Scientist: The target is a type II toxin-antitoxin system HicB family antitoxin from Lactobacillaceae.
Target sequence: MQIAYPAMFYYTNSQATRYYVFFPDFGSTGTQGSSVTDALFMAADWLGIMAAARIQQGHRLPTASNINRLSLQGDAPFRDDQELQSGCDFSQSFTSMVTVDLDQYLAGDDTLQKTVVIPRWAERAGAELQLDFAKVLTEAIGIKNNATR
Starting binder sequence: MVEKKFRKKHLEGITIDFLKIVLEAYVKGKEPKEPAVRTLEFMLEVLNDQDGEEAEEMKKLVKEALEKVKKR

Backbone model:
Amino acid sequence: MQIAYPAMFYYTNSQATRYYVFFPDFGSTGTQGSSVTDALFMAADWLGIMAAARIQQGHRLPTASNINRLSLQGDAPFRDDQELQSGCDFSQSFTSMVTVDLDQYLAGDDTLQKTVVIPRWAERAGAELQLDFAKVLTEAIGIKNNATR
Amino acid sequence: MVEKKFRKKHLEGITIDFLKIVLEAYVKGKEPKEPAVRTLEFMLEVLNDQDGEEAEEMKKLVKEALEKVKKR
């Protein structure tokens, strides 16, 4: 299951951290990265963790903010803190959509075994397509669960 | 399943002031309680692998936030 949310990437003059990353739709929580590439990679992992935590705890995912309406300065979590603002170079800061595949994040440690009986044609087709039967079943359950609300 | 050995980097090089912003959001209920608890526990696991006075202060702050969120 692929998801996408906007994130805000604040360039800092810190030797240990080049970018602080915040997701407005996840309580303005976030991560850090040492470069644009590293920050984008770390942001995707953080999004996967946060979104999976919502789903695994029985909550809906939030509606994604419109990236075109986000302001780097106006929507900064630290917008009321002049010292943190002075440590940030907004001209090197940016917003970007971040995507992640939740499948690996939802596969968690809390599992159980179920024995199921399927038609011979379904087993043969699934084996020929090299399907992960547990993954397919889990995805189908997720779709039905969202449809019944 | 891909190993996530870079997970320790999520909090690498952050400042106490940055951490306080994130923790305040959790305490004020900007995330649902149960996801917030899980994420705060993850943050604590990451910090437990770090040494030094600043890391110990961060651990204390995360533990305090976790207790406040659990009582929400």
No binding was measured for anything we discuss: the structures and the outcomes alike are computed predictions. In the first trial, p.Glu12Ser changes the loop before the binder's helix 1. Is the variant predicted to retain, exceed or fall short of the template's binding?

Colleague: It falls short of it, by prediction, so the template stays as it was. Glu12's backbone hydrogen-bonds to the target's Thr17; Ser12 has no steady contact. The modelled pose shifts too. Binder Phe6 loses the target's Met42, and Arg7 loses Asp45 and Ile49. New contacts from Gly13, Ile14 and Thr15 to the target's Gln32 and Trp46 apparently don't make up for that.

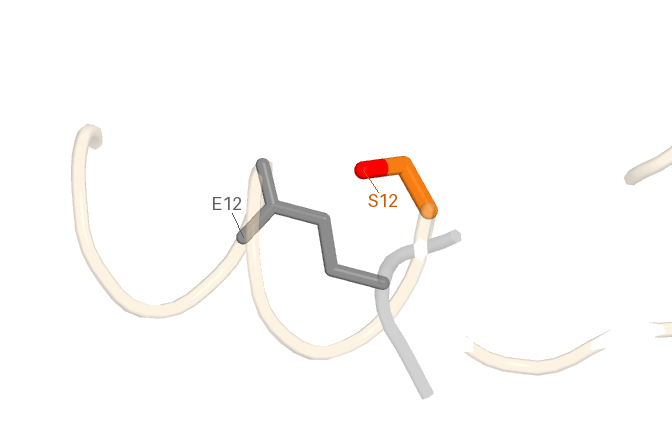
Close-up of p.Glu12Ser, old side chain gray and new one orange, with the old binder laid onto the new pose; no target residue is close enough to be drawn. The close-ups each come from a single predicted structure, whose polar contacts are dashed; only those that persist from model to model count as bonds in the text.

Scientist: Next is p.Lys4Gln, near the binder's start. Does this swap make the binder stickier to the target, by prediction?

Colleague: No, about equally sticky in the predictions, and the template is kept. Lys4 hydrogen-bonds to the target's Gln104, and Gln4 has no steady contact. Thr15's backbone bond to the target's Tyr20 goes as well. Gln is still polar but uncharged, so the lysine's charge probably matters little here.

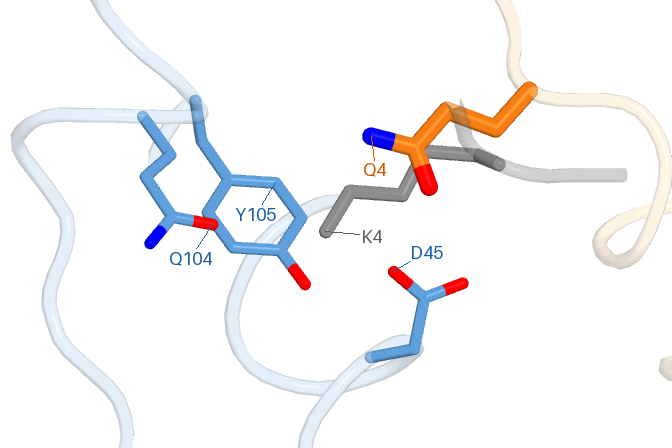
Close-up of p.Lys4Gln with the target's Asp45, Gln104 and Tyr105.

Scientist: And p.Lys9Leu, in the same loop? Is it predicted to strengthen how the binder holds onto the target?

Colleague: No, predicted binding gets weaker, and the template stands. Lys9 forms a salt bridge with the target's Asp38, lies against Met42, and bonds to Gln32 through its backbone. With Leu9 the model can't settle on a reliable pose, so its contacts can't be read. Leucine has no charge to offer Asp38, which is a likely part of the loss.

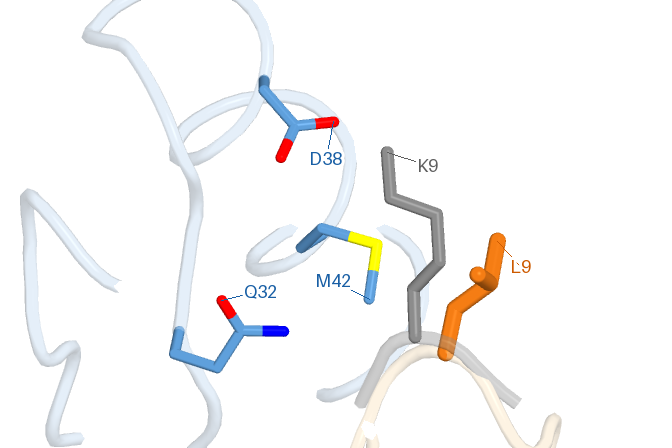
Close-up of p.Lys9Leu with the target's Gln32, Asp38 and Met42.

Scientist: Now p.Pro32Gly, in the loop between the two helices. Does it strengthen the predicted binding to the target?

Colleague: No, binding is predicted to get weaker; the template is unchanged. Pro32 rests on the target's Arg54 and His59. Gly32 has no side chain to do that, which probably costs contact. Farther off, binder Phe6 loses Phe41 and Met42 and Arg7 loses Ile49, while Glu31 gains packing on Gly27.

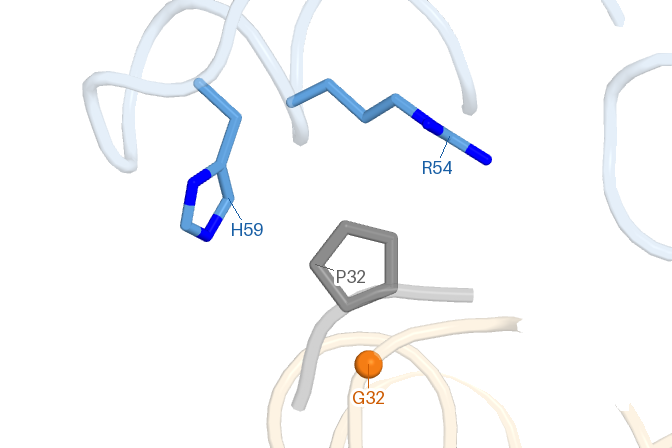
Close-up of p.Pro32Gly with the target's Arg54 and His59.

Scientist: Then p.Val22Asn, in helix 1. Does it reduce predicted binding to the target?

Colleague: No, it increases it, by prediction, and Asn22 is carried forward into the template. Val22 only packs against the target's Thr29. Asn22 keeps that contact, and its side chain adds a hydrogen bond to the backbone of Gly30, a plausible source of the gain. Elsewhere, binder Phe6 trades Phe41, Met42 and Asp45 for Trp46, Arg7 reaches Phe41, and Thr15 bonds to Tyr20.

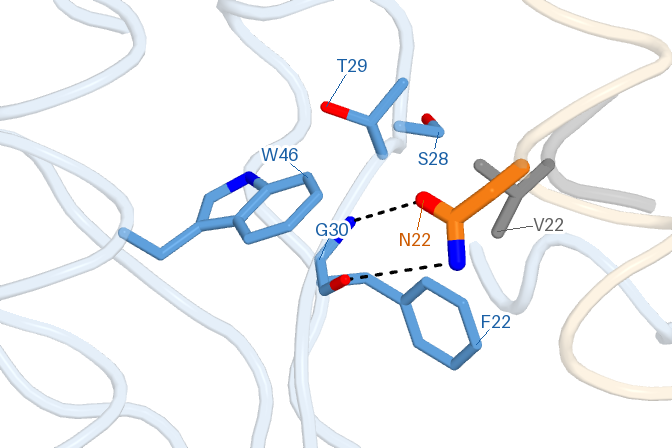
Close-up of p.Val22Asn with the target's Phe22, Ser28, Thr29, Gly30 and Trp46.

Scientist: With Asn22 in place, p.Phe18His comes next, also in helix 1. Does the variant retain, exceed or fall short of the template's predicted binding?

Colleague: It falls short of it in the predictions, so Phe18 stays. Phe18 packs on the target's Tyr20, Phe22, Gly30 and Thr31. His18 keeps all of these but Gly30, and binder Ile14 loses Gln32. Histidine is smaller and more polar, so it probably fills this partly aromatic patch less well.

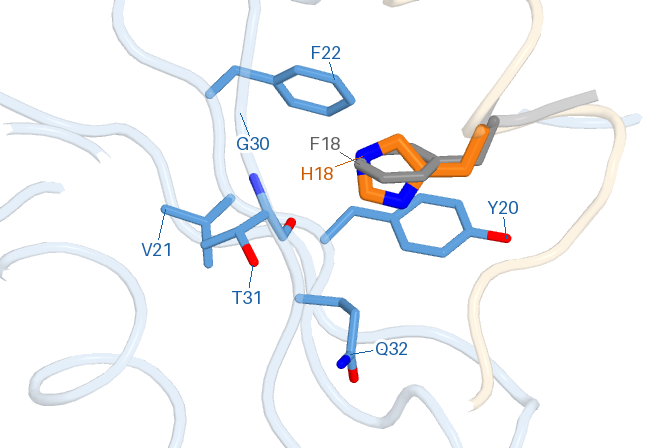
Close-up of p.Phe18His with the target's Tyr20, Val21, Phe22, Gly30, Thr31 and Gln32.

Scientist: Back to position 12, this time with p.Glu12Gln. Is the binder predicted to be stickier to the target?

Colleague: Yes, stickier, by prediction, and Gln12 joins Asn22 in the template. The contacts don't explain it, though. In the current template, Glu12's backbone bonds to the target's Gln32, and Gln12's does the same. Nearby, Ile14 gains Tyr20, while Thr15 loses its bond to Tyr20 and Phe18 loses Thr31. Shedding the negative charge can't be the whole story, since serine sheds it too and does worse.

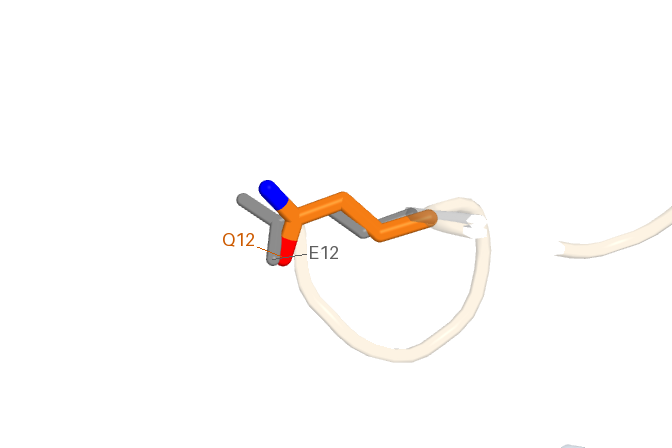
Close-up of p.Glu12Gln; no target residue is close enough to be drawn.

Scientist: What about p.Glu31Ile, in the loop between the helices? Does it strengthen how the binder is predicted to hold the target?

Colleague: No, predicted binding gets far weaker, and the template keeps Glu31. That side chain forms a salt bridge with the target's Arg54, hydrogen-bonds to the backbone of Gly27, and packs on Phe26. Ile31 keeps only Phe26. An uncharged, greasy side chain can't replace either polar contact, which likely accounts for much of the drop.

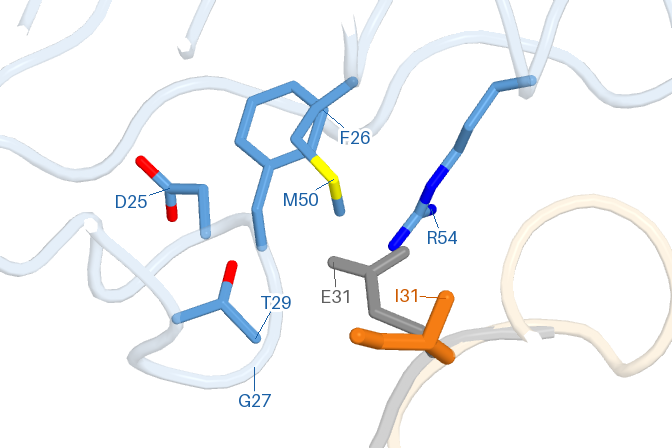
Close-up of p.Glu31Ile with the target's Asp25, Phe26, Gly27, Thr29, Met50 and Arg54.

Scientist: Then p.Glu3Lys, close to the binder's first residue. Does it strengthen predicted binding to the target?

Colleague: No, binding is predicted to stay about the same, and the template is left alone. Glu3 just grazes the target's Ala107; Lys3 just grazes Ala107 and Gln104. The charge flips, but with so little contact on either side it probably has little to act on.

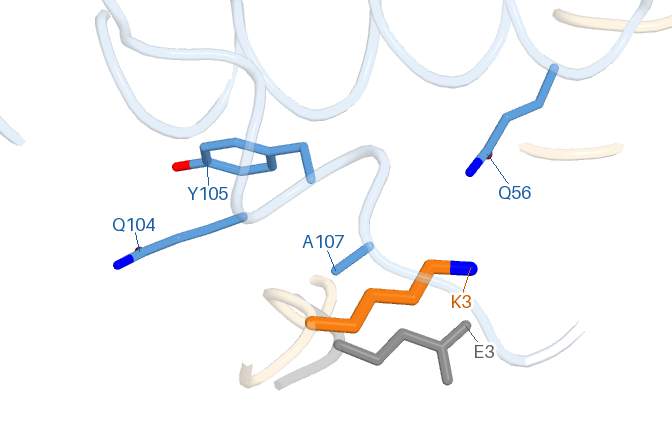
Close-up of p.Glu3Lys with the target's Gln56, Gln104, Tyr105 and Ala107.

Scientist: Next, p.His10Leu, in the loop before helix 1. Does it reduce predicted binding to the target?

Colleague: Yes, it reduces it, according to the predictions, so His10 remains. His10 hydrogen-bonds to the target's Thr31 and Asp45 and packs on both, as well as on Met42 and Trp46. In a different modelled pose, Leu10 lies against Tyr20, Phe22, Gly30 and Thr31 instead. Its side chain can't form hydrogen bonds, so the losses at Thr31 and Asp45 probably hurt.

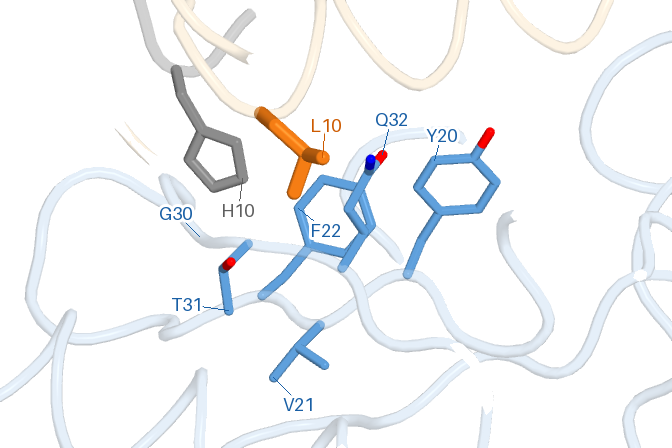
Close-up of p.His10Leu, the old binder laid onto the new pose, with the target's Tyr20, Val21, Phe22, Gly30, Thr31 and Gln32.

Scientist: And p.Arg7Tyr, in that same loop? Does it retain, exceed or fall short of the template's predicted binding?

Colleague: It falls short of it, by prediction; the template keeps Arg7. Arg7 forms a salt bridge with the target's Asp45 and packs on Asp45 and Phe41. Tyr7 packs on Ile49 instead and, being uncharged, can't pair with Asp45, a likely cost. Binder Lys9 also loses its contacts with Gln32 and Asp38, and Phe6 swaps Trp46 for Tyr105. Met1 and Val2 gain contacts with Ala107 and Ile49.

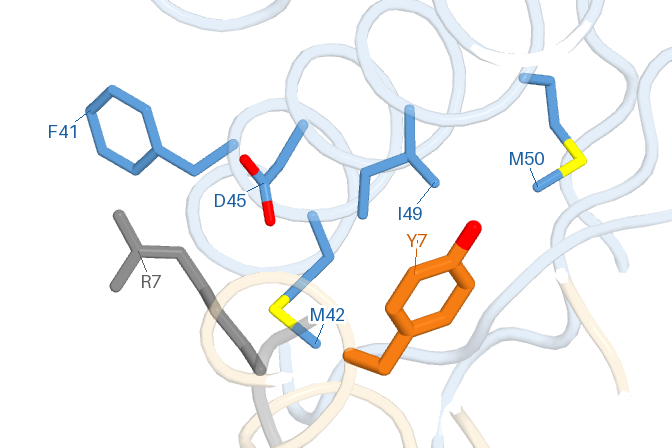
Close-up of p.Arg7Tyr with the target's Phe41, Met42, Asp45, Ile49 and Met50.

Scientist: Now p.Tyr26Phe, in helix 1, which removes just a hydroxyl. Is the binder predicted to be stickier to the target?

Colleague: Yes, far stickier, by prediction, and Phe26 enters the template beside Asn22 and Gln12. Tyr26 packs only on the target's Thr29; Phe26 packs on Thr29, Trp46 and Met50. Without the polar hydroxyl, the ring probably suits those greasy neighbors better. Binder Ala25 also gains Thr29 and Glu31 gains Met50, while Ile14 loses Tyr20 and Asn22 loses its packing on Thr29.

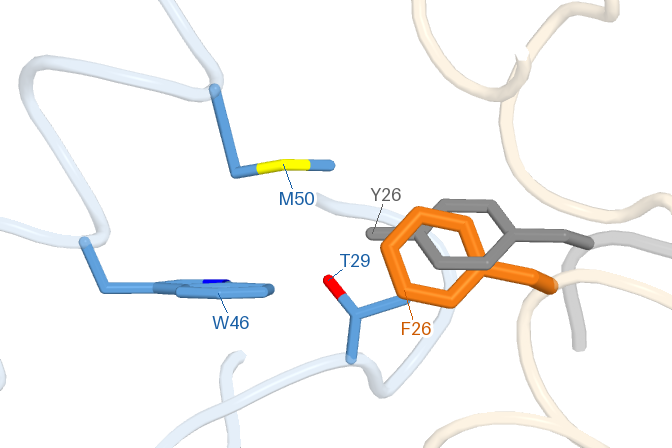
Close-up of p.Tyr26Phe with the target's Thr29, Trp46 and Met50.

Scientist: Position 4 again, now p.Lys4Ile. Does this swap strengthen how the binder is predicted to hold the target?

Colleague: No, binding gets weaker in the predictions, and the template stays. Lys4 now pairs backbone to backbone with the target's Gln104 and packs on Tyr105. Ile4 merely grazes Gln104. Glutamine at this position roughly held level in the earlier template, so the edge near Gln104 may tolerate a polar side chain better than a greasy one.

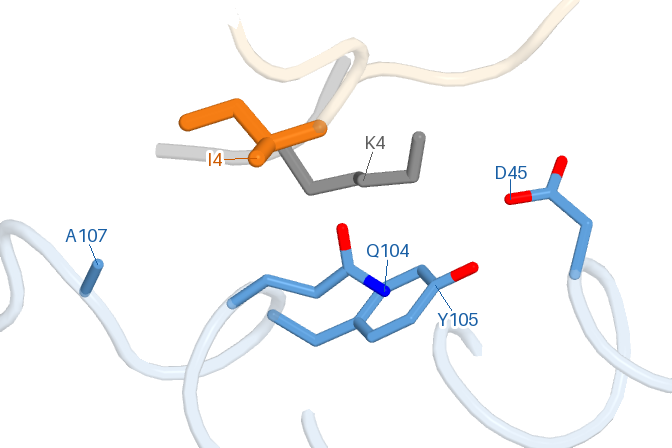
Close-up of p.Lys4Ile with the target's Asp45, Gln104, Tyr105 and Ala107.

Scientist: Then p.Asp17Pro, at the start of helix 1. Does it strengthen predicted binding to the target?

Colleague: No, binding is predicted to get far weaker, so Asp17 is kept. Asp17 packs on the target's Leu84, and so does Pro17. Binder Phe6 gains Phe41, Met42 and Asp45 but loses Trp46; Met1 loses Ala107 and Lys4 loses Tyr105. These changes don't account for so large a drop.

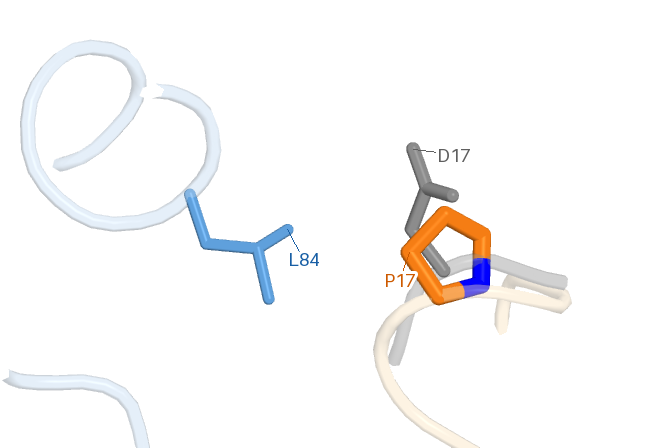
Close-up of p.Asp17Pro with the target's Leu84.

Scientist: Next is p.Gly13Arg, just before helix 1. Does it reduce predicted binding to the target?

Colleague: Yes, it reduces it, by prediction, and the template keeps Gly13. Gly13 bonds to the target's Thr17 through its backbone. Arg13 gives that up for a salt bridge with Asp38 and packing on Met42. Binder Phe6 loses Trp46 and Ile49, and Lys4 loses Tyr105, despite small gains from Arg7, Thr15 and Phe18. A large side chain in place of none probably disturbs a close fit.

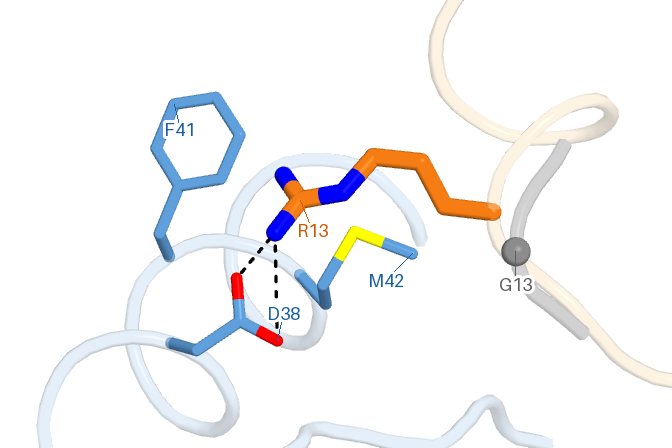
Close-up of p.Gly13Arg, the old binder laid onto the new pose, with the target's Asp38, Phe41 and Met42.

Scientist: And p.His10Met, back at position 10? Does it retain, exceed or fall short of the template's predicted binding?

Colleague: It falls short of it, again by prediction, and His10 stays. Met10 gives up the hydrogen bonds to the target's Thr31 and Asp45 and settles on Tyr20, Phe22, Gly30 and Thr31, in a different pose. Leucine lands on the same four residues and also does worse, so greasy contact there seems a poor trade for histidine's polar ones.

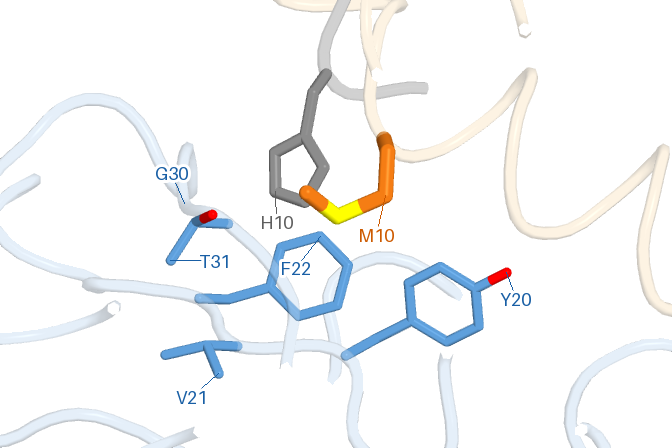
Close-up of p.His10Met, the old binder laid onto the new pose, with the target's Tyr20, Val21, Phe22, Gly30 and Thr31.

Scientist: So which design comes out on top?

Colleague: The template as it has stood since p.Tyr26Phe, carrying Asn22, Gln12 and Phe26. It is predicted to bind far more strongly than the start.
Final binder sequence: MVEKKFRKKHLQGITIDFLKINLEAFVKGKEPKEPAVRTLEFMLEVLNDQDGEEAEEMKKLVKEALEKVKKR

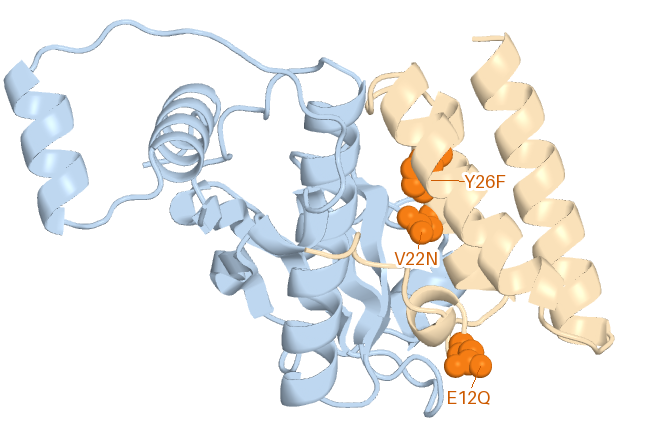
The whole final complex, target pale blue and binder pale orange, with the side chains that differ from the start as orange spheres.

Scientist: What does this target want from a binder, then?

Colleague: The predictions favor charge matched to charge at the rim: a positive residue at binder position 7 for the target's Asp45, another at 9 for Asp38, and a negative one at 31 for Arg54 and the Gly27 backbone. Position 10 wants a side chain that hydrogen-bonds to Thr31 and Asp45, which histidine does and leucine and methionine can't.

On helix 1, they favor aromatic rings at 18, against Tyr20 and its neighbors, and at 26, where phenylalanine meets Thr29, Trp46 and Met50. Asparagine at 22 is favored for reaching the Gly30 backbone. Between the helices, proline at 32 covers Arg54 and His59 better than glycine.

Scientist: And what should be avoided?

Colleague: Greasy swaps at 4, 9, 10 and 31, a bulky residue at 13, and proline at 17, though the reason for that one is unclear. Position 12 favors glutamine over glutamate and serine, also without a clear cause. Position 3 looks permissive, at least to a change of charge. All of this still needs testing at the bench.